The target was a response regulator transcription factor from Nocardioides sp.

Target sequence: MRRTMEIPRPESTEQPGVTPADLSARELEIITRICRGDANLEIAADLYLSINTVKSHIRSAYRRIGITRRVDAVRWGARHGLVGAPRESDPSL

Starting minibinder: DDDDDDENRRFFRYVVRELVEYYLKRNPKAARRFLRGFMADSDDDDERAILKSFLKEIEKLMEEKKK

The two are predicted to dock like this:
Amino acid sequence: MRRTMEIPRPESTEQPGVTPADLSARELEIITRICRGDANLEIAADLYLSINTVKSHIRSAYRRIGITRRVDAVRWGARHGLVGAPRESDPSL
Amino acid sequence: DDDDDDENRRFFRYVVRELVEYYLKRNPKAARRFLRGFMADSDDDDERAILKSFLKEIEKLMEEKKK
Repeated sequence: MRRTMEIPRPESTEQPGVTPADLSARELEIITRICRGDANLEIAADLYLSINTVKSHIRSAYRRIGITRRVDAVRWGARHGLVGAPRESDPSL
Repeated sequence: DDDDDDENRRFFRYVVRELVEYYLKRNPKAARRFLRGFMADSDDDDERAILKSFLKEIEKLMEEKKK
């Protein structure tokens, strides 16, 4: 697939074929919130988790996807429809 | 080292620009929140400078929109 990138990526370590369905429900929720711009502290508060637990889930999700940086996670989410996706009850957000 | 740094900056700027434009379709506050959250987690001076530049543009847009 060469449809989307005109600038070479500095590193391509993403696991091929990994999709949002391959993440745990908790990991997917956290990644989706990251793509929406939520800070780790907000995610922890909203999900009733400690910040260390949130960071652990993030680390696990990044390992599964094969990325290391937040910008890569947000880009991955954009490609898979996570960025700007409405919640079930708030389609306008 | 120098070639890698330039390539990383171009890649980073490109990705951030795409994401900022994506959030702007929703509203400028979403773009601002994304940039502020990203900066809080960044420890790279070049990344922070790029993020700060986009943040200034968004804040200027928000100021002008109120007029």

All structures and effects described here were computed by a prediction model rather than measured, and real binding may differ.

## Step 1: F34→L

The first substitution was F34→L in helix 2 of the starting binder, which could not be placed reliably on the target. Put simply, it made the binder stick far more tightly in the prediction. L34 rested against target V74, suggesting that leucine fitted where a phenyl ring was too bulky. This design became the template for further substitutions.

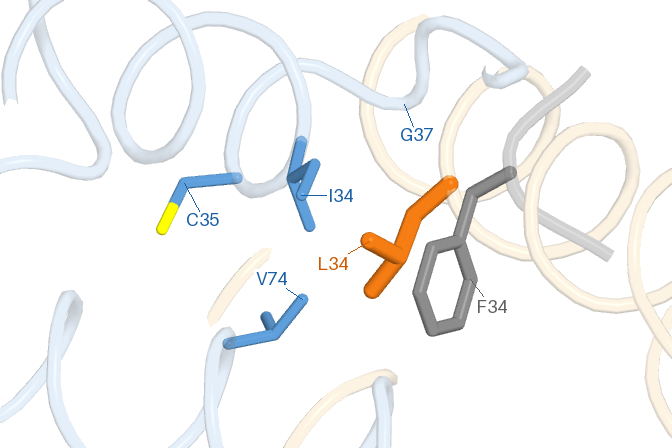
F34→L near target I34, C35, G37 and V74, with the old side chain gray, the new one orange and target residues blue. The close-ups each come from a single predicted structure, whose polar contacts are dashed; the discussion ignores those that don't recur across predictions.

## Step 2: R26→Y

Binder R26, in helix 1, hydrogen-bonded to the backbone of target V83. With R26→Y, predicted recognition of the target continued essentially unaltered, and the template was kept. Y26 found no lasting partner, so the hydrogen bond appeared dispensable here.

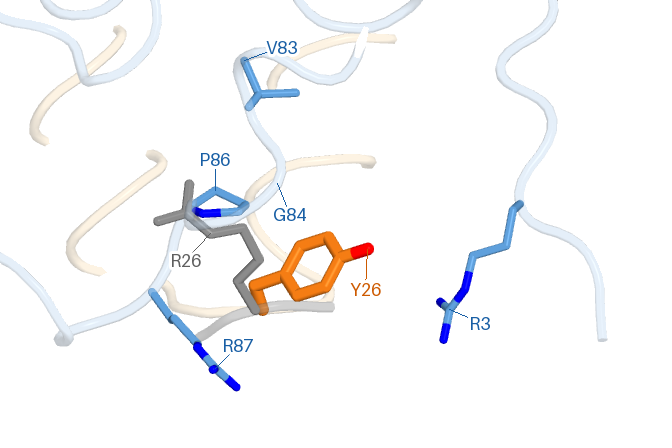
R26→Y beside target V83, G84 and P86.

## Step 3: F11→M, Y23→M, G37→W

Binder F11 lay against target I7, P8, R9 and R69. Binder Y23 hydrogen-bonded to the target's C35 backbone and touched V74 and V83, while binder G37 grazed target G37 and R70. With F11→M, Y23→M and G37→W together, predicted affinity decreased sharply, and none was kept. The binder no longer had a reliable placement. Lost aromatic contacts or crowding by tryptophan could each have been responsible.

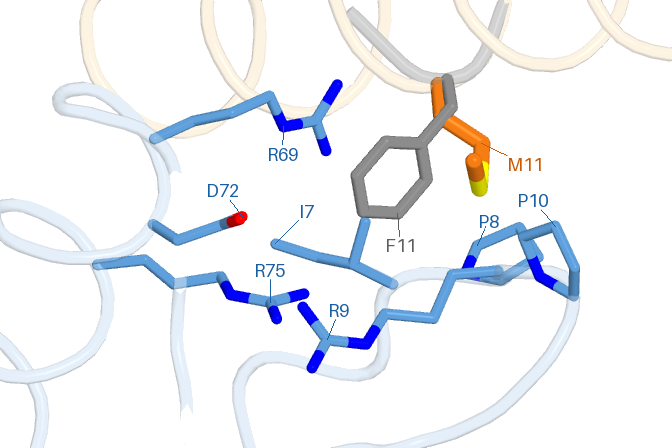
F11→M, with the variant laid onto the earlier pose, near target I7, P8, R9 and R69.

## Step 4: L34→I

L34→I replaced the binder leucine that met target V74. In short, the binder was predicted to stick far less tightly, and L34 stayed. No dependable arrangement of the complex emerged. Since the two side chains are isomers, shape probably mattered: isoleucine branches next to the backbone and may not have reached V74 in the same way.

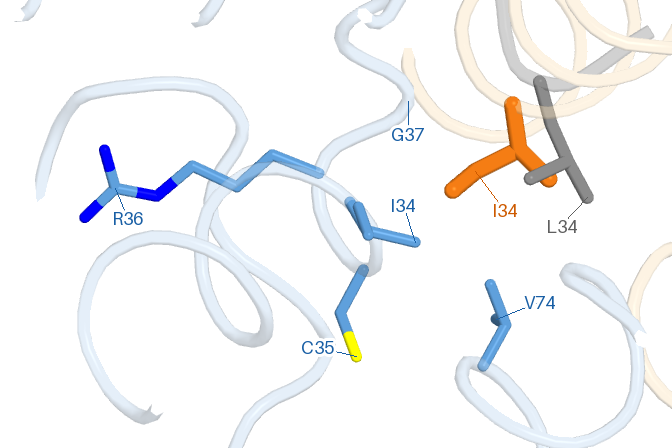
L34→I near target C35, G37 and V74.

## Step 5: F38→L

Binder F38, in helix 2, leaned on target R70, V71 and V74. Once F38→L was made, modelled recognition improved, and the variant became the template. L38 touched only R70, but binder Y14 now reached target M5 and binder E47 formed a salt bridge with target R69, while binder F11 left target P8. The smaller side chain may have let the helices settle more comfortably.

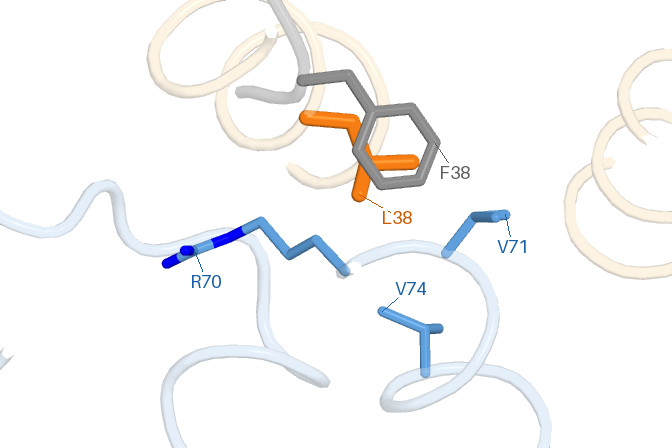
F38→L beside target R70, V71 and V74.

## Step 6: R33→K

Binder R33, in helix 2, lay along target R36 and G37 and formed salt bridges with target D38 and E42. In the case of R33→K, predicted affinity stayed about level, and the template stood. K33 kept those salt bridges and touched target G37 and D38, so a positive charge seemed sufficient in this template.

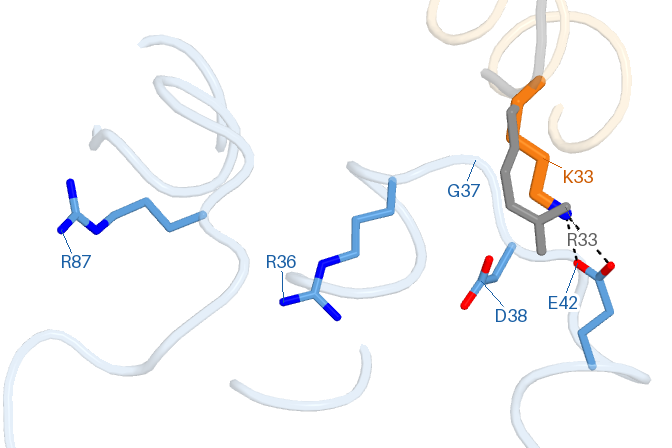
R33→K near target R36, G37, D38 and E42.

## Step 7: K66→A

K66→A shortened a residue at the end of binder helix 3 that had no stable contact with the target. Put simply, the modelled binder stuck much as before, and the substitution was not adopted. A66 also made no contact. The binder shifted, and its Y14 and E47 parted from target M5 and R69, suggesting that those pairings contributed little.

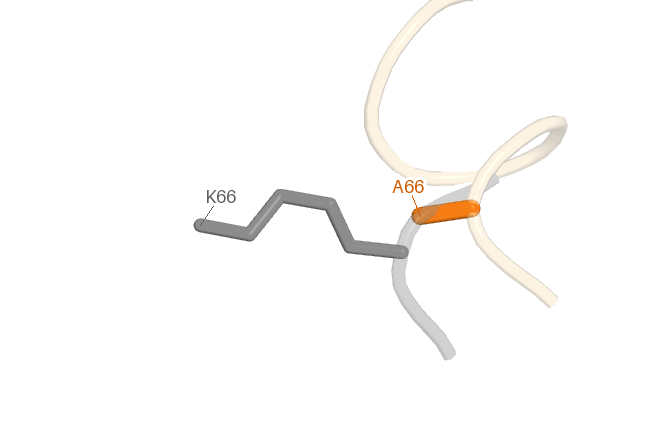
K66→A, with the old binder laid onto the new pose and no target residue close enough to draw.

## Step 8: F12→Y

Binder F12, in helix 1, sat against target V71. With F12→Y made, computed recognition was about the same, so the template remained. Y12 still met V71, and binder Y14 traded target M5 for P8. The ring apparently did the same job with or without a hydroxyl.

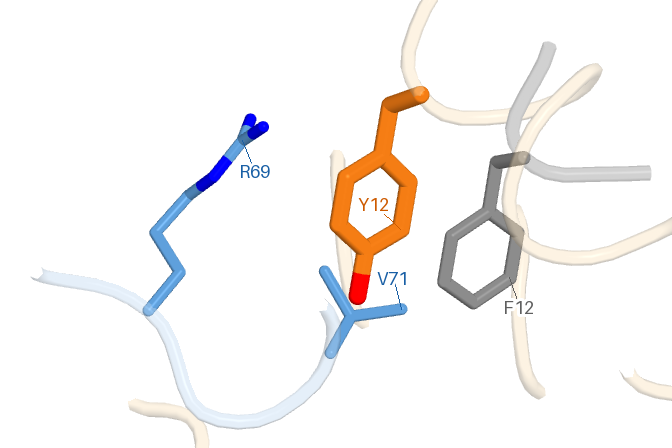
F12→Y next to target R69 and V71.

## Step 9: F12→Y, V15→D, I58→V

Binder F12 touched target V71, binder V15 touched target V71 and R75, and I58 in helix 3 had no steady partner on the target. With F12→Y, V15→D and I58→V combined, predicted affinity increased, and all three entered the template.

In a shifted pose, D15 formed salt bridges with target R9, R69 and R75, despite lying near the like-charged target D72. Y12 met target R69 as well as V71, binder F11 gained target P10, and V58 stayed out of contact. An acid among arginines was a plausible source of the gain, although this step did not isolate it.

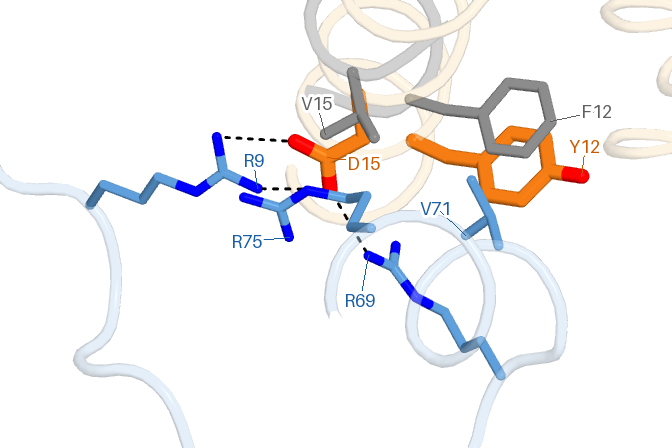
V15→D and F12→Y among target R9, R69, V71 and R75.

## Step 10: R33→K

R33→K was tried on the new template, where binder R33 touched target G37 and paired with D38 and E42. This time the binder was predicted to stick less tightly, and arginine was retained. K33 kept the same partners, but binder D15 lost its bridge to target R9 and came near the acidic target E11. The cost may have arisen there, away from the substituted site.

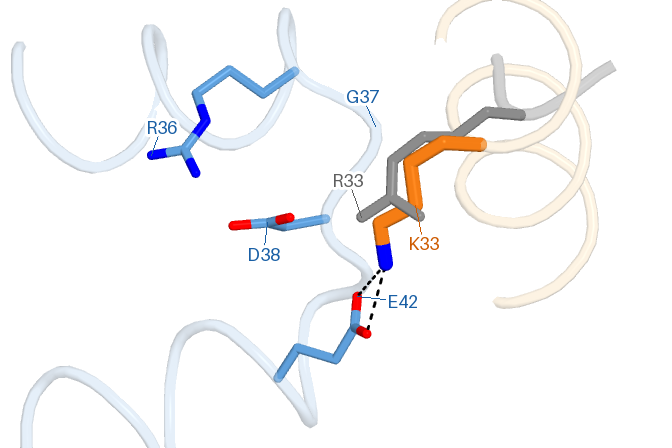
R33→K beside target G37, D38 and E42.

## Step 11: E57→M

Binder E57, in helix 3, made no persistent contact with the target. When E57→M was made, predicted recognition deteriorated, and the variant was dropped. M57 was also out of contact, yet binder F11 lost target P10 and binder D15 lost its bridge to target R9. The contacts did not explain how the effect reached helix 1.

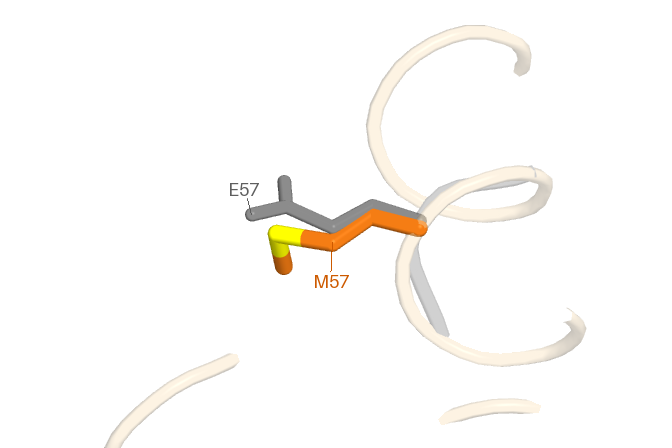
E57→M, with the old binder laid onto the new pose and no target residue within drawing range.

## Step 12: R26→I, R33→Q, L38→M

Binder R26 brushed target V83 and G84, binder R33 paired with target D38 and E42, and binder L38 rested on target R70. Under R26→I, R33→Q and L38→M, computed affinity decreased, leaving the template unchanged.

Neutral Q33 hydrogen-bonded to the target's G37 backbone but made no salt bridges. I26 remained marginal, and M38 added target V71. Binder Y22 lost target V83, and binder D41 lost a hydrogen bond to target N40 and its packing against R70. The missing charge may have contributed, but the substitutions could not be separated.

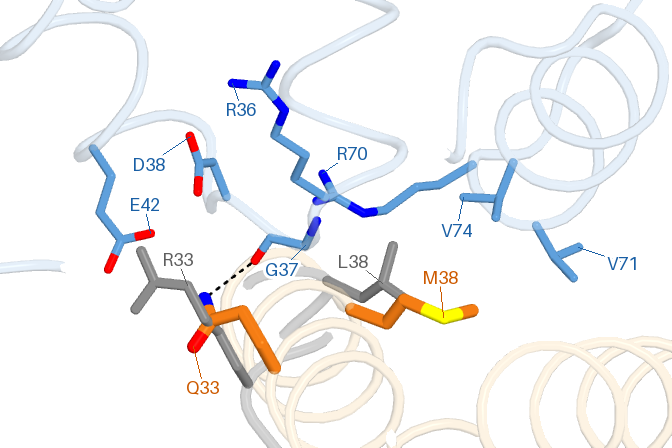
R33→Q and L38→M near target G37, D38, E42, R70 and V71.

## Step 13: R26→I, R33→K, S53→D

This step combined R26→I, R33→K and S53→D. Binder R26 skimmed target V83 and G84, R33 bridged to target D38 and E42, and S53 in helix 3 had no regular contact. In plain terms, the modelled binder stuck less tightly and was set aside. I26 settled against V83, K33 kept the bridges and D53 found no partner, while binder F11 left target R9 and P10. R33→K alone had been unfavorable on this template, so it may have accounted for some of the loss.

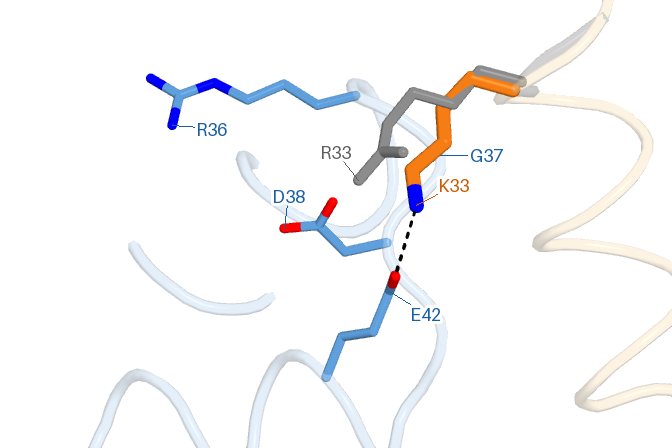
R33→K with target R36, G37, D38 and E42.

## Step 14: D15→S

Binder D15 formed salt bridges with target R9, R69 and R75. After D15→S, predicted recognition deteriorated, so aspartate stayed. S15 touched target V71 and R75 and hydrogen-bonded to R75, but could not pair by charge. This single substitution supported the idea that the arginine cluster favored an acid over a merely polar group.

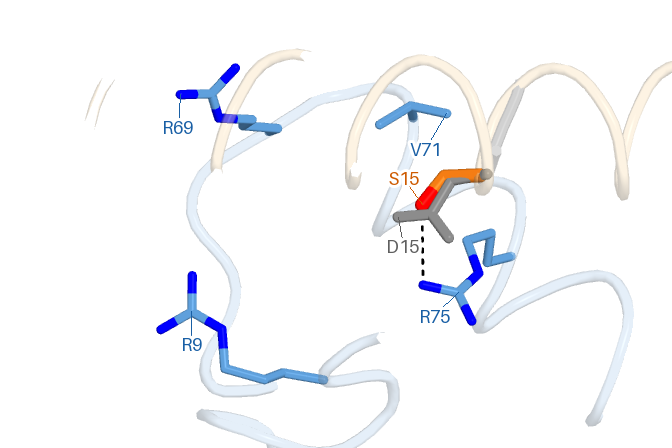
D15→S among target R9, R69, V71 and R75.

## Step 15: Y23→I

Binder Y23, in helix 1, lay against target V74 and V83 and hydrogen-bonded to the C35 backbone. With Y23→I, expected affinity fell, and tyrosine was kept. I23 held none of these contacts, and neighboring Y22 lost target V83 too. Isoleucine was probably too short, and it lacked a hydroxyl for the backbone bond.

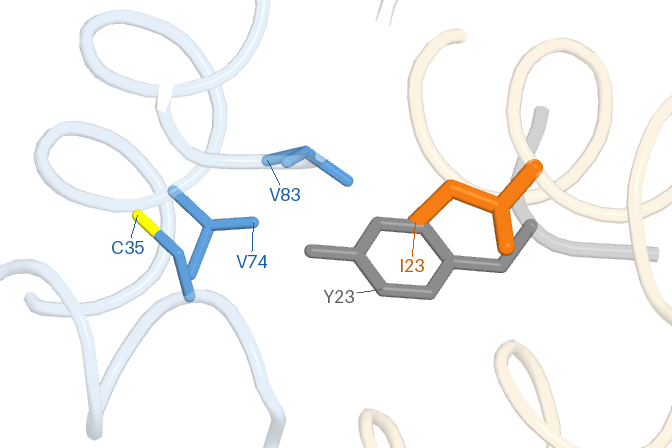
Y23→I near target C35, V74 and V83.

## Step 16: R26→V

R26→V replaced a binder arginine that only grazed target V83 and G84. Put simply, the binder stuck less tightly in the model, and the template stood. V26 had no stable contact, binder F11 lost target R9 and P10, and binder D15 approached target E11. As tyrosine had been tolerated on an earlier template, valine's low helix propensity may have mattered more than the lost charge.

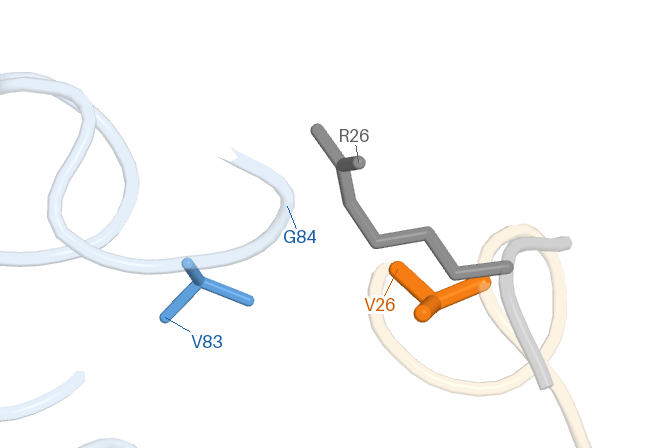
R26→V beside target V83 and G84.

## Step 17: Y14→K, D15→L, L34→V

Binder Y14 lightly touched target R9, D15 paired with the target's arginine cluster, and L34 met target V74. With Y14→K, D15→L and L34→V made together, modelled recognition deteriorated greatly, and none was carried forward.

K14 had no partner, L15 lay against target V71 and R75 without salt bridges, and V34 only skimmed V74 and nearby target residues. Binder F11 also lost target R9 and P10. Earlier single substitutions made positions 15 and 34 both likely contributors, in unknown proportions.

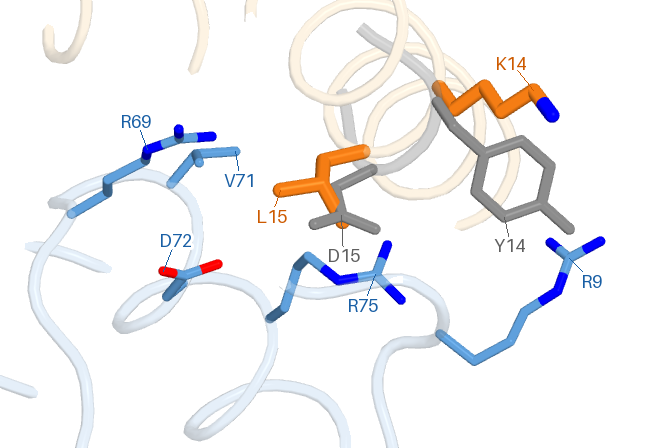
D15→L and Y14→K near target R9, R69, V71, D72 and R75.

## Step 18: A40→F

Binder A40, in helix 2, just reached target A39. In the case of A40→F, predicted affinity stayed roughly put, and the template was retained. F40 made fuller contact with A39, but binder D41 lost a hydrogen bond to target N40, so the two effects may have cancelled.

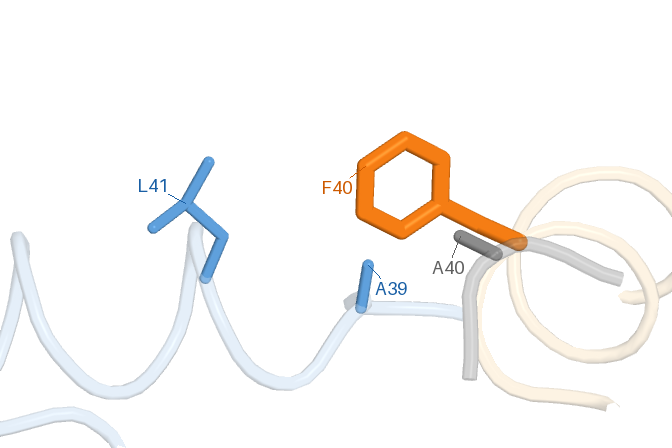
A40→F next to target A39 and L41.

## Step 19: E47→Y

E47→Y replaced a glutamate in binder helix 3 that now made only glancing contact with target R69. In short, the binder was predicted to stick far less tightly, and E47 stayed. Y47 scarcely reached target V71, binder F11 lost target R9 and P10, and binder D41 lost a hydrogen bond to target N40. Removing an acid near a basic surface may have hurt, though the local contacts did not explain so large a drop.

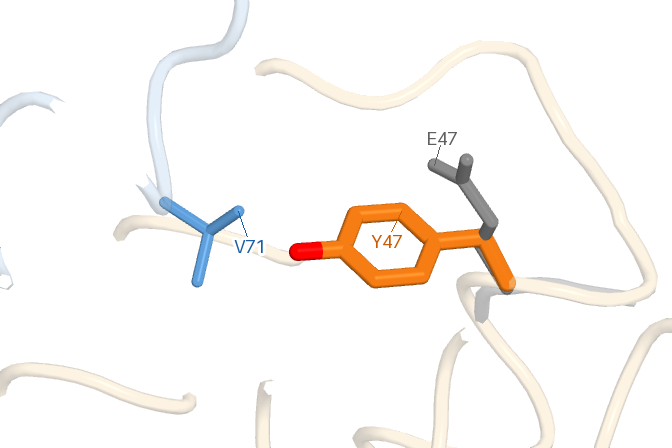
E47→Y near target V71, with the old binder laid onto the new pose.

## The resulting design

The best design overall was the template from step 9, carrying F12→Y, V15→D, F34→L, F38→L and I58→V. It was predicted to bind far better than the start, with a confidently modelled interface.

Final sequence: DDDDDDENRRFYRYDVRELVEYYLKRNPKAARRLLRGLMADSDDDDERAILKSFLKEVEKLMEEKKK

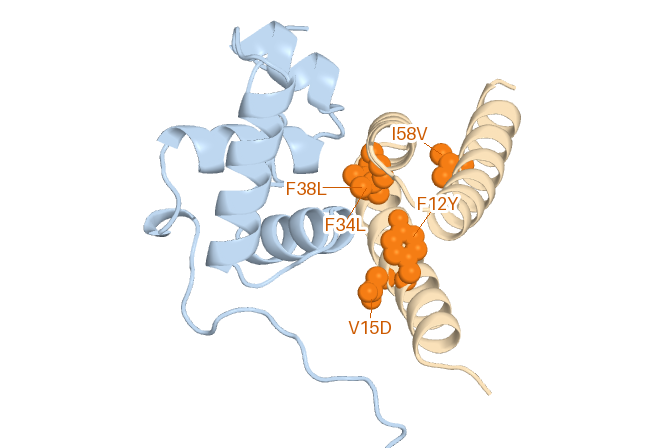
The whole final complex, with the target pale blue, the binder pale orange and side chains that differ from the start as orange spheres.

On binder helix 1, the predictions favored an acid at position 15, facing target R9, R69 and R75. Aromatic residues lay beside it, F11 against target R9 and P10 and Y12 against target R69 and V71. Farther along, binder L19, Y22 and Y23 covered the hydrophobic surface around target V74 and V83, with tyrosine at 23 also reaching the target's C35 backbone.

On helix 2, they favored leucine at 34 against target V74, leucine over phenylalanine at 38 against target R70, and arginine at 33 opposite target D38 and E42. Binder D41 added hydrogen bonding to target N40 and a salt bridge to target R70.

The predictions argued against phenylalanine or β-branched residues at binder position 34, removing the charge at 15, and replacing Y23 with a shorter aliphatic residue. Lysine at 33 was tolerated only on an earlier template. Positions with little or no target contact also called for care, since R26→V, E47→Y and E57→M each weakened predicted binding.